The target is an FMN-dependent NADH-azoreductase from Duganella. Its binding site combines the edge of a β-sheet with a neighbouring helical surface. A 65-residue minibinder pairs its first strand with that edge and lays its second and third helices against the target's helices.

Target sequence: MNILHIDSCALGDHSTSRQITAAAIAALTAENEQATVLYRDLAASPLSHASGPLLQVISQRWDADIPMNAELRAEALQSASLLQEFQDADVVVLGAPMHNFSVPSTLKAWMDRLLELQLAAGRRPADLHLVLVTAGCTVMGLQSEDELLDNHEIQLKAAFQFMGVSRLHLVRKLHDLAPALVAFQHAA

Starting binder sequence: MRELLARAYGQAKDGLVTVYEIRDGEVTVRNLTLLQLLEEALARADRAGTETPVAAFARRILALQ

All structures and effects on binding described here are computed predictions, not measurements. Each step makes one substitution in the parent sequence, meaning the best design up to that point.

## Step 1: Position 9

The substitution is Y to L at position 9, in the binder's first helix, where tyrosine rests against target H5 and hydrogen-bonds to it. The modelled interface is about as good as before, and the parent sequence stays. Leucine loses H5 and meets target L77 instead, so the new contact may offset the lost ones.

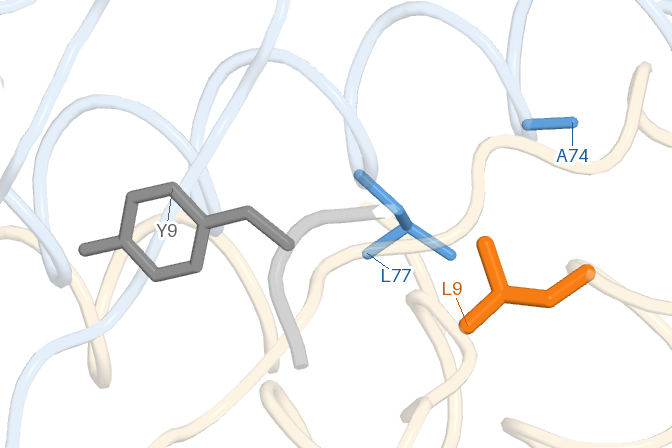
Y to L at position 9 near target A74 and L77, with the old binder overlaid on the new pose, the old side chain gray, the new one orange and target residues blue. The close-ups each come from a single predicted structure, whose polar contacts are dashed; the text counts only contacts that most of the models share.

## Step 2: Position 53

P to I at position 53 replaces a third-helix proline that touches target A121. The variant is expected to be a weaker binder and is set aside. It cannot be placed reliably on the target, so its contacts are unknown. One possibility is that the larger, branched side chain fits poorly here.

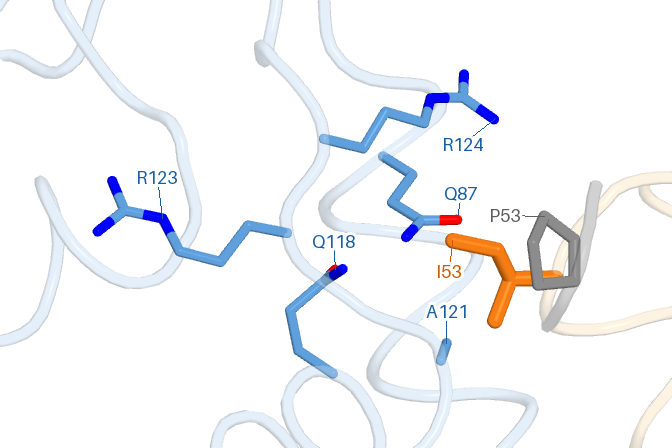
P to I at position 53, with target Q87, Q118, A121, R123 and R124.

## Step 3: Position 20

In the binder's first strand, Y to H at position 20 changes a residue that lies against target V37 and Y39 and pairs its backbone with V37. The computed effect is neutral, leaving the parent sequence unchanged. Histidine keeps the backbone hydrogen bond but loses both side-chain contacts, which suggests that the tyrosine ring brings little net benefit.

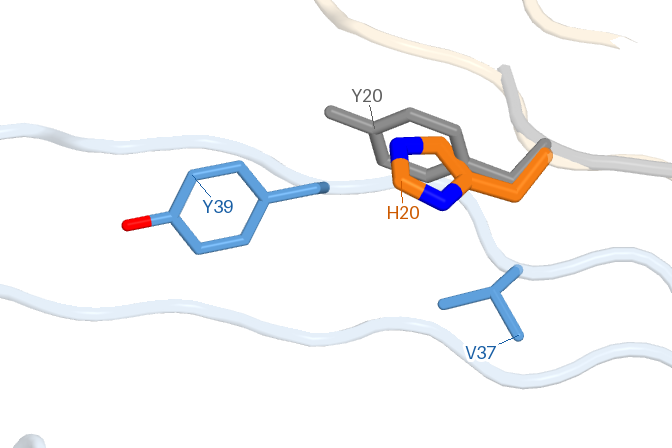
Y to H at position 20, beside target V37 and Y39.

## Step 4: Position 62

L to R at position 62 puts a positive charge in the third helix, where leucine contacts target L77. Predicted binding hardly changes, and leucine stays. Arginine also reaches L77, probably using the hydrocarbon part of its side chain.

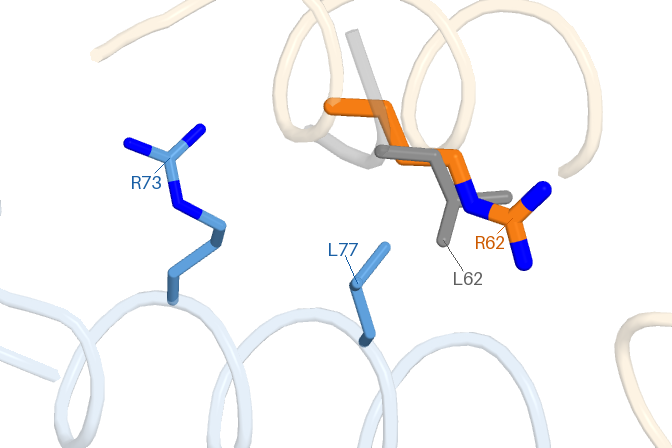
L to R at position 62, near target R73 and L77.

## Step 5: Position 21

E to L at position 21 replaces a first-strand glutamate that only grazes target A35 and T36. The modelled interface deteriorates, so the substitution is dropped. Leucine makes fuller contact with target T36, a gain that does not explain the result.

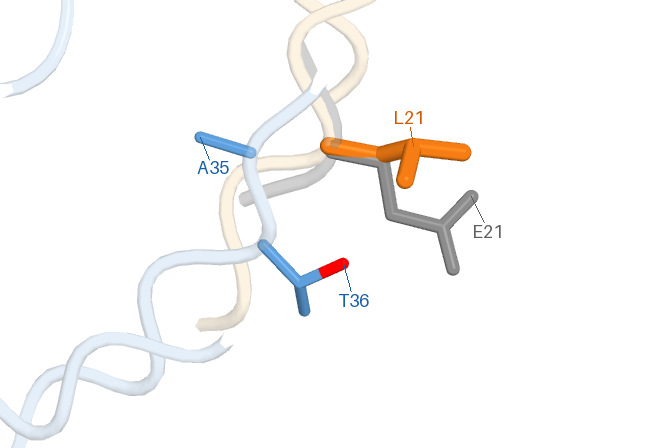
E to L at position 21, alongside target A35 and T36.

## Step 6: Position 24

D to V at position 24 alters the loop after the first strand. The aspartate shares a backbone hydrogen bond with target E33, which puts two negative charges close together. The substitution is computed to be unfavorable and is not kept. No dependable bound arrangement emerges. Aspartate often suits tight turns that valine does not, so the loop's shape may matter more than relief of the repulsion.

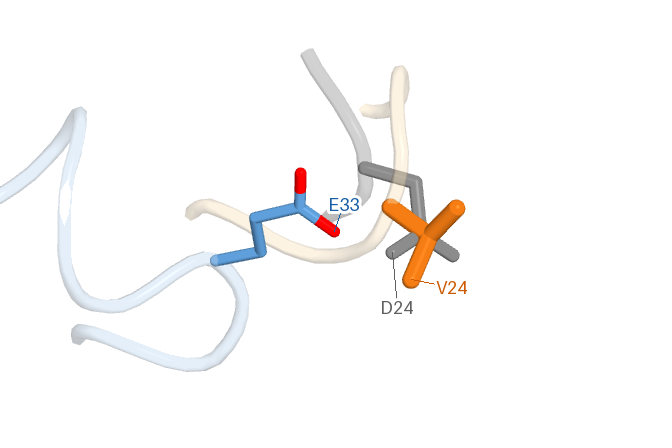
D to V at position 24, with target E33.

## Step 7: Position 38

L to A at position 38 shortens a second-helix side chain that sits against target L77 and S81. A weaker binder is expected, and the parent sequence stands. The variant's placement is too uncertain to read contacts from, but a lone methyl group may leave a gap between the binder and target helices.

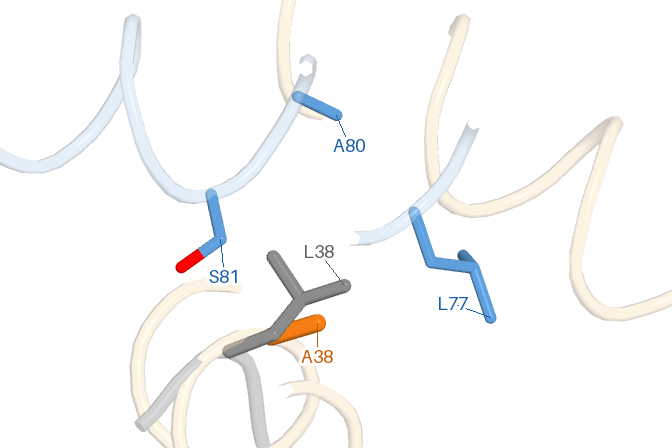
L to A at position 38, with target L77, A80 and S81.

## Step 8: Position 57

F to E at position 57 replaces a third-helix ring surrounded by target V57, I58, Q60, A76, A80 and L117. The modelled interface deteriorates, and phenylalanine is retained. Of those partners glutamate keeps only A80. The binder shifts, and its V54 loses target A80 and L83. The likely cause is that a carboxylate neither fills this largely nonpolar pocket nor is easily buried in it.

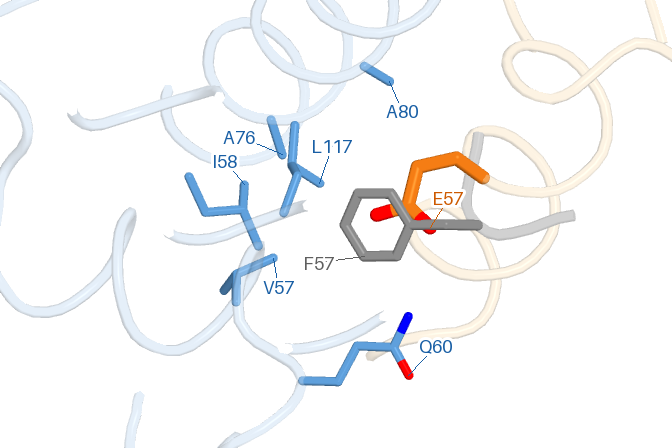
F to E at position 57, among target V57, I58, Q60, A76, A80 and L117.

## Step 9: Position 20

Y to I at position 20 removes the ring that touches target V37 and Y39 beside the paired backbones. This variant is expected to be a much stronger binder and becomes the parent sequence. Isoleucine keeps just the backbone bond to V37. Elsewhere, binder A12 gains target Y39, binder L38 gains target A80, and binder I61 forms a backbone hydrogen bond to target R73. Histidine also loses the tyrosine's contacts but brings no benefit, so isoleucine's preference for strand geometry may be what seats the binder better.

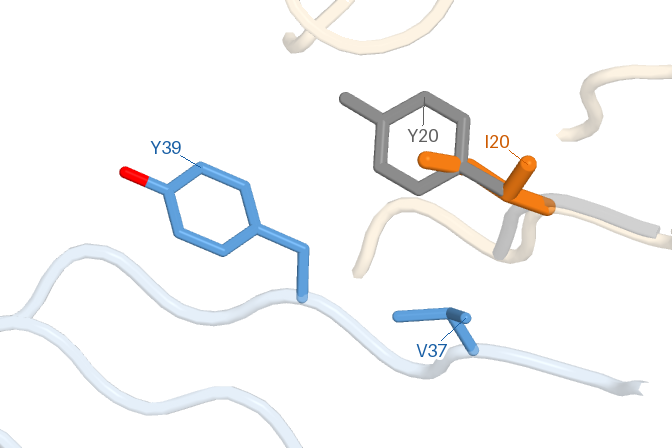
Y to I at position 20, beside target V37 and Y39.

## Step 10: Position 53

P to A at position 53 replaces a proline that now touches target A121 and R123. The modelled interface holds steady, and proline remains. Alanine retains the A121 contact alone. Taken with the isoleucine result at this position, that suggests compact size matters more than the proline ring.

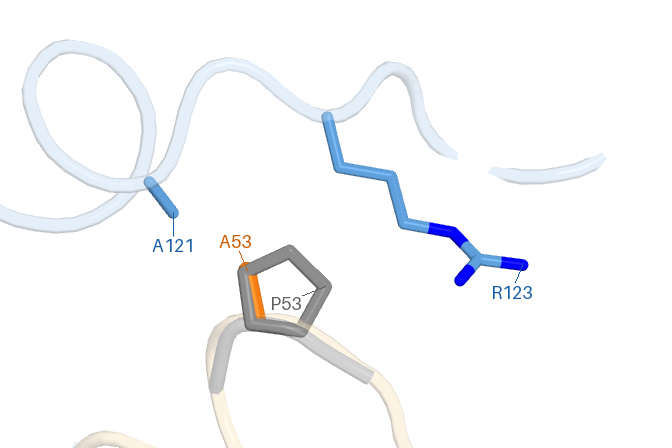
P to A at position 53, near target A121 and R123.

## Step 11: Position 55

A to L at position 55 enlarges a third-helix residue that scarcely reaches target Q84. The substitution is computed to be favorable and is carried forward. Leucine lies against Q84, a residue also engaged by binder T52 and V54. Covering more of the glutamine plausibly outweighs the loss of backbone hydrogen bonds from binder L62 and L64 to target R73.

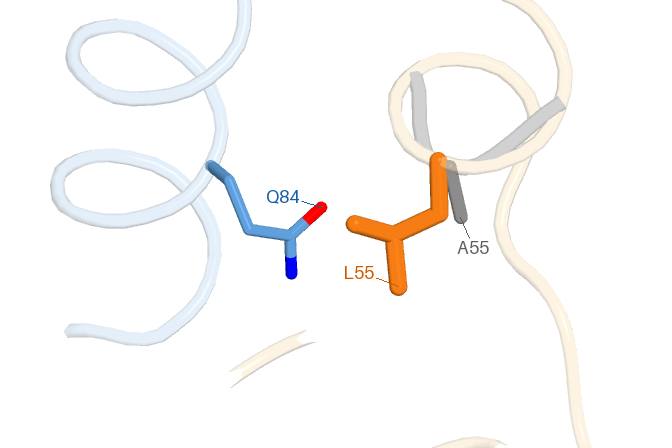
A to L at position 55, next to target Q84.

## Step 12: Position 62

L to F at position 62 exchanges the leucine on target L77 for an aromatic residue. Expected binding is neither stronger nor weaker, so the parent sequence is kept. Phenylalanine meets the same L77, and its extra surface apparently finds no further partner.

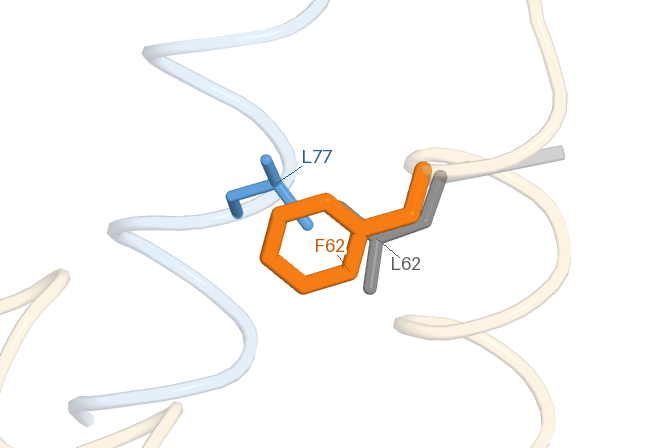
L to F at position 62, next to target L77.

## Step 13: Position 38

L to T at position 38 puts a smaller, partly polar residue where leucine touches target L77, A80 and S81. It is computed to be roughly neutral and is not adopted. Threonine holds only L77, while binder L34 trades target R40 and S81 for L77, and binder L37 gains target E85. Threonine may supply just enough bulk where alanine does not, although the two are tested in different parent sequences.

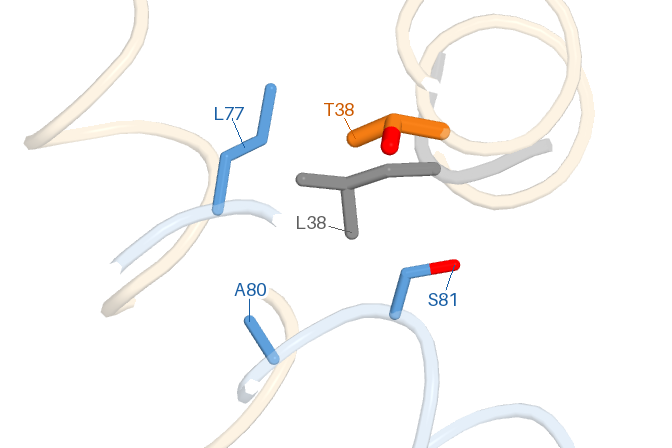
L to T at position 38, facing target L77, A80 and S81.

## Step 14: Position 22

I to R at position 22 changes a first-strand residue that nestles against target T29 and A35 and pairs its backbone with A35. The variant is expected to be a weaker binder, and isoleucine stays. Arginine keeps the pairing, hydrogen-bonds to the backbone of target T29 and N32, and forms a salt bridge with target E33. However, binder R23 and D24 lose their hydrogen bonds to target A35 and E33, respectively. The new polar links probably fail to repay the lost nonpolar contact and the loosened end of the strand.

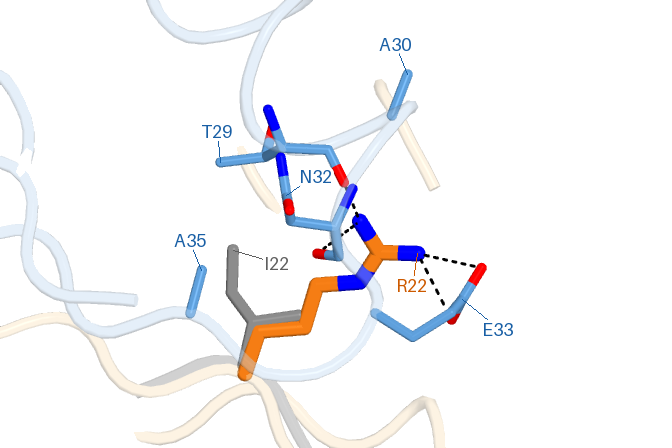
I to R at position 22, with target T29, A30, N32, E33 and A35.

## Step 15: Position 54

V to P at position 54 replaces a valine in contact with target A80, L83 and Q84. The modelled interface neither improves nor deteriorates, and valine is kept. Proline preserves those contacts and adds target Q87. It is probably tolerated because it falls in the first turn of the binder's third helix, where a backbone NH is not needed for helical hydrogen bonding.

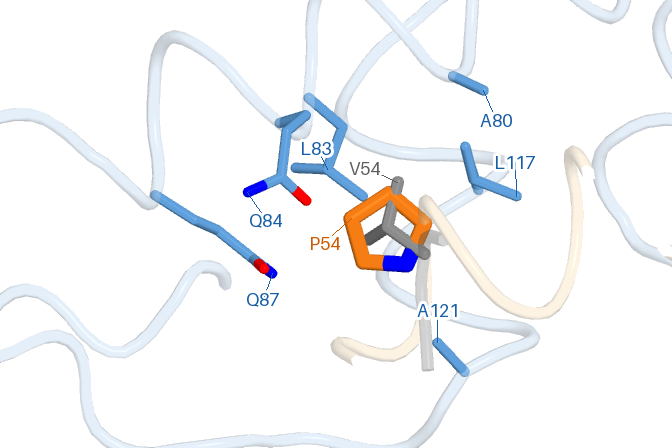
V to P at position 54, among target A80, L83, Q84, Q87, L117 and A121.

## Step 16: Position 62

L to E at position 62 brings a negative charge to the spot where leucine meets target L77. The computed outcome is about level, and the parent sequence carries on. Glutamate still touches L77 and adds a backbone hydrogen bond to target R73. With basic, aromatic and acidic residues all tolerated, this contact seems indifferent to how the side chain ends.

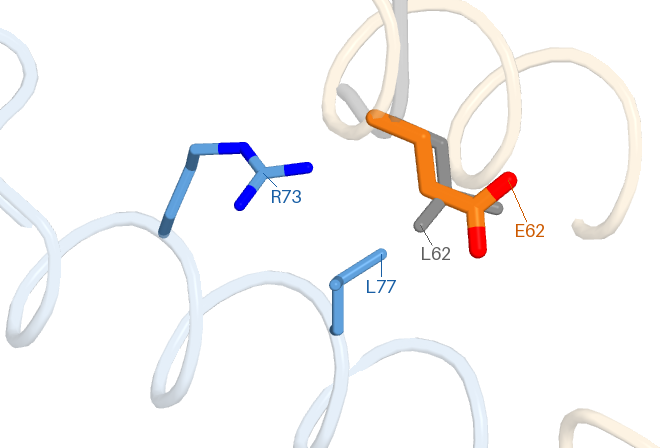
L to E at position 62, near target R73 and L77.

## Step 17: Position 57

F to W at position 57 enlarges the ring held by target V57, I58, Q60, A76, A80 and L117. Predicted binding is much the same, so phenylalanine remains. Tryptophan keeps target I58, A76, A80 and L117, while binder P53 loses target A121 and binder R60 loses target Q60 and W62. The pocket appears to accept either aromatic ring, though the larger one may displace its neighbours.

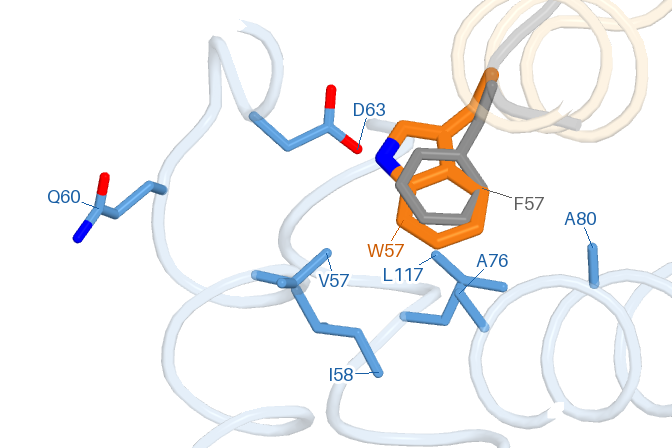
F to W at position 57, among target V57, I58, Q60, D63, A76, A80 and L117.

## Step 18: Position 34

L to D at position 34 replaces a second-helix leucine that touches target R40, Q78, S81 and L82 and makes a backbone hydrogen bond to S81. The modelled interface improves, and the substitution joins the parent sequence. Aspartate gives up L82 but stays against Q78 and S81, keeps the backbone bond, and adds a salt bridge with R40 and a hydrogen bond to Q78. Binder L62 also regains its backbone bond to target R73. A short acidic side chain likely matches this polar, positively charged patch better than leucine does.

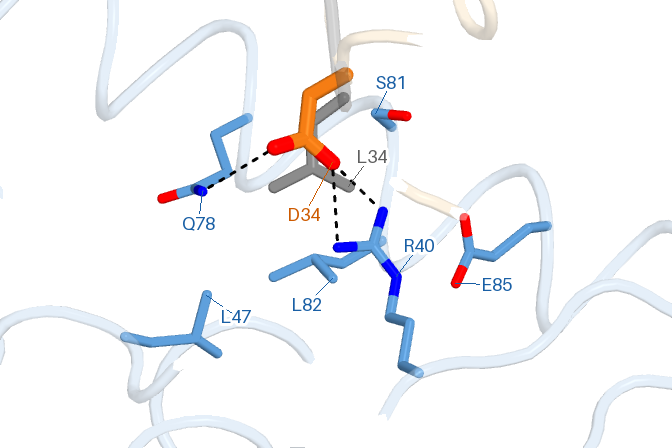
L to D at position 34, with target R40, L47, Q78, S81, L82 and E85.

## The resulting design

The best design carries Y to I at position 20, A to L at position 55 and L to D at position 34. It is expected to be a much stronger binder than the start, and its interface is predicted with confidence.

Final binder sequence: MRELLARAYGQAKDGLVTVIEIRDGEVTVRNLTDLQLLEEALARADRAGTETPVLAFARRILALQ

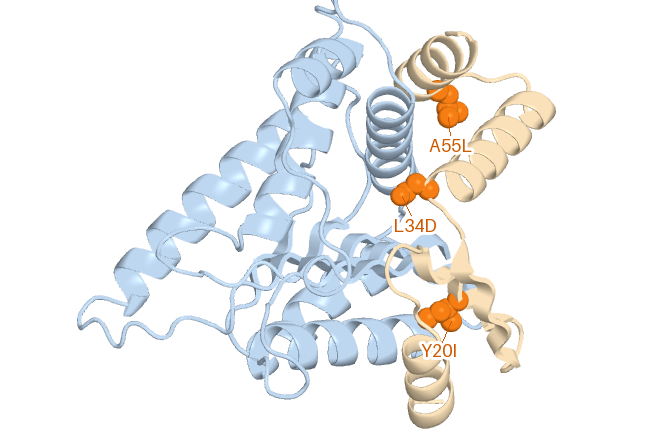
The whole final complex, with the target pale blue, the binder pale orange and side chains that differ from the start as orange spheres.

## What this target wants

Along the sheet edge, the predictions favor backbone pairing from binder positions 18, 20, 22 and 24 to target Y39, V37, A35 and E33. Isoleucine is preferred at binder positions 20 and 22, glutamate over leucine at 21, and aspartate over valine at 24 despite the nearby like charge.

On the helical surface, they favor an aromatic residue at binder position 57 for the nonpolar pocket, leucine at 55 against target Q84, and aspartate at 34 facing target R40 and Q78. Binder position 38 accepts leucine or threonine, 53 suits compact proline or alanine, and 54 takes valine or proline. Position 62 tolerates every side chain tried.

The predictions argue against a negative charge at binder position 57, trimming 38 to alanine and enlarging 53 to isoleucine. They also disfavor arginine at 22, whose added polar contacts come at the expense of hydrogen bonds along the target's sheet edge.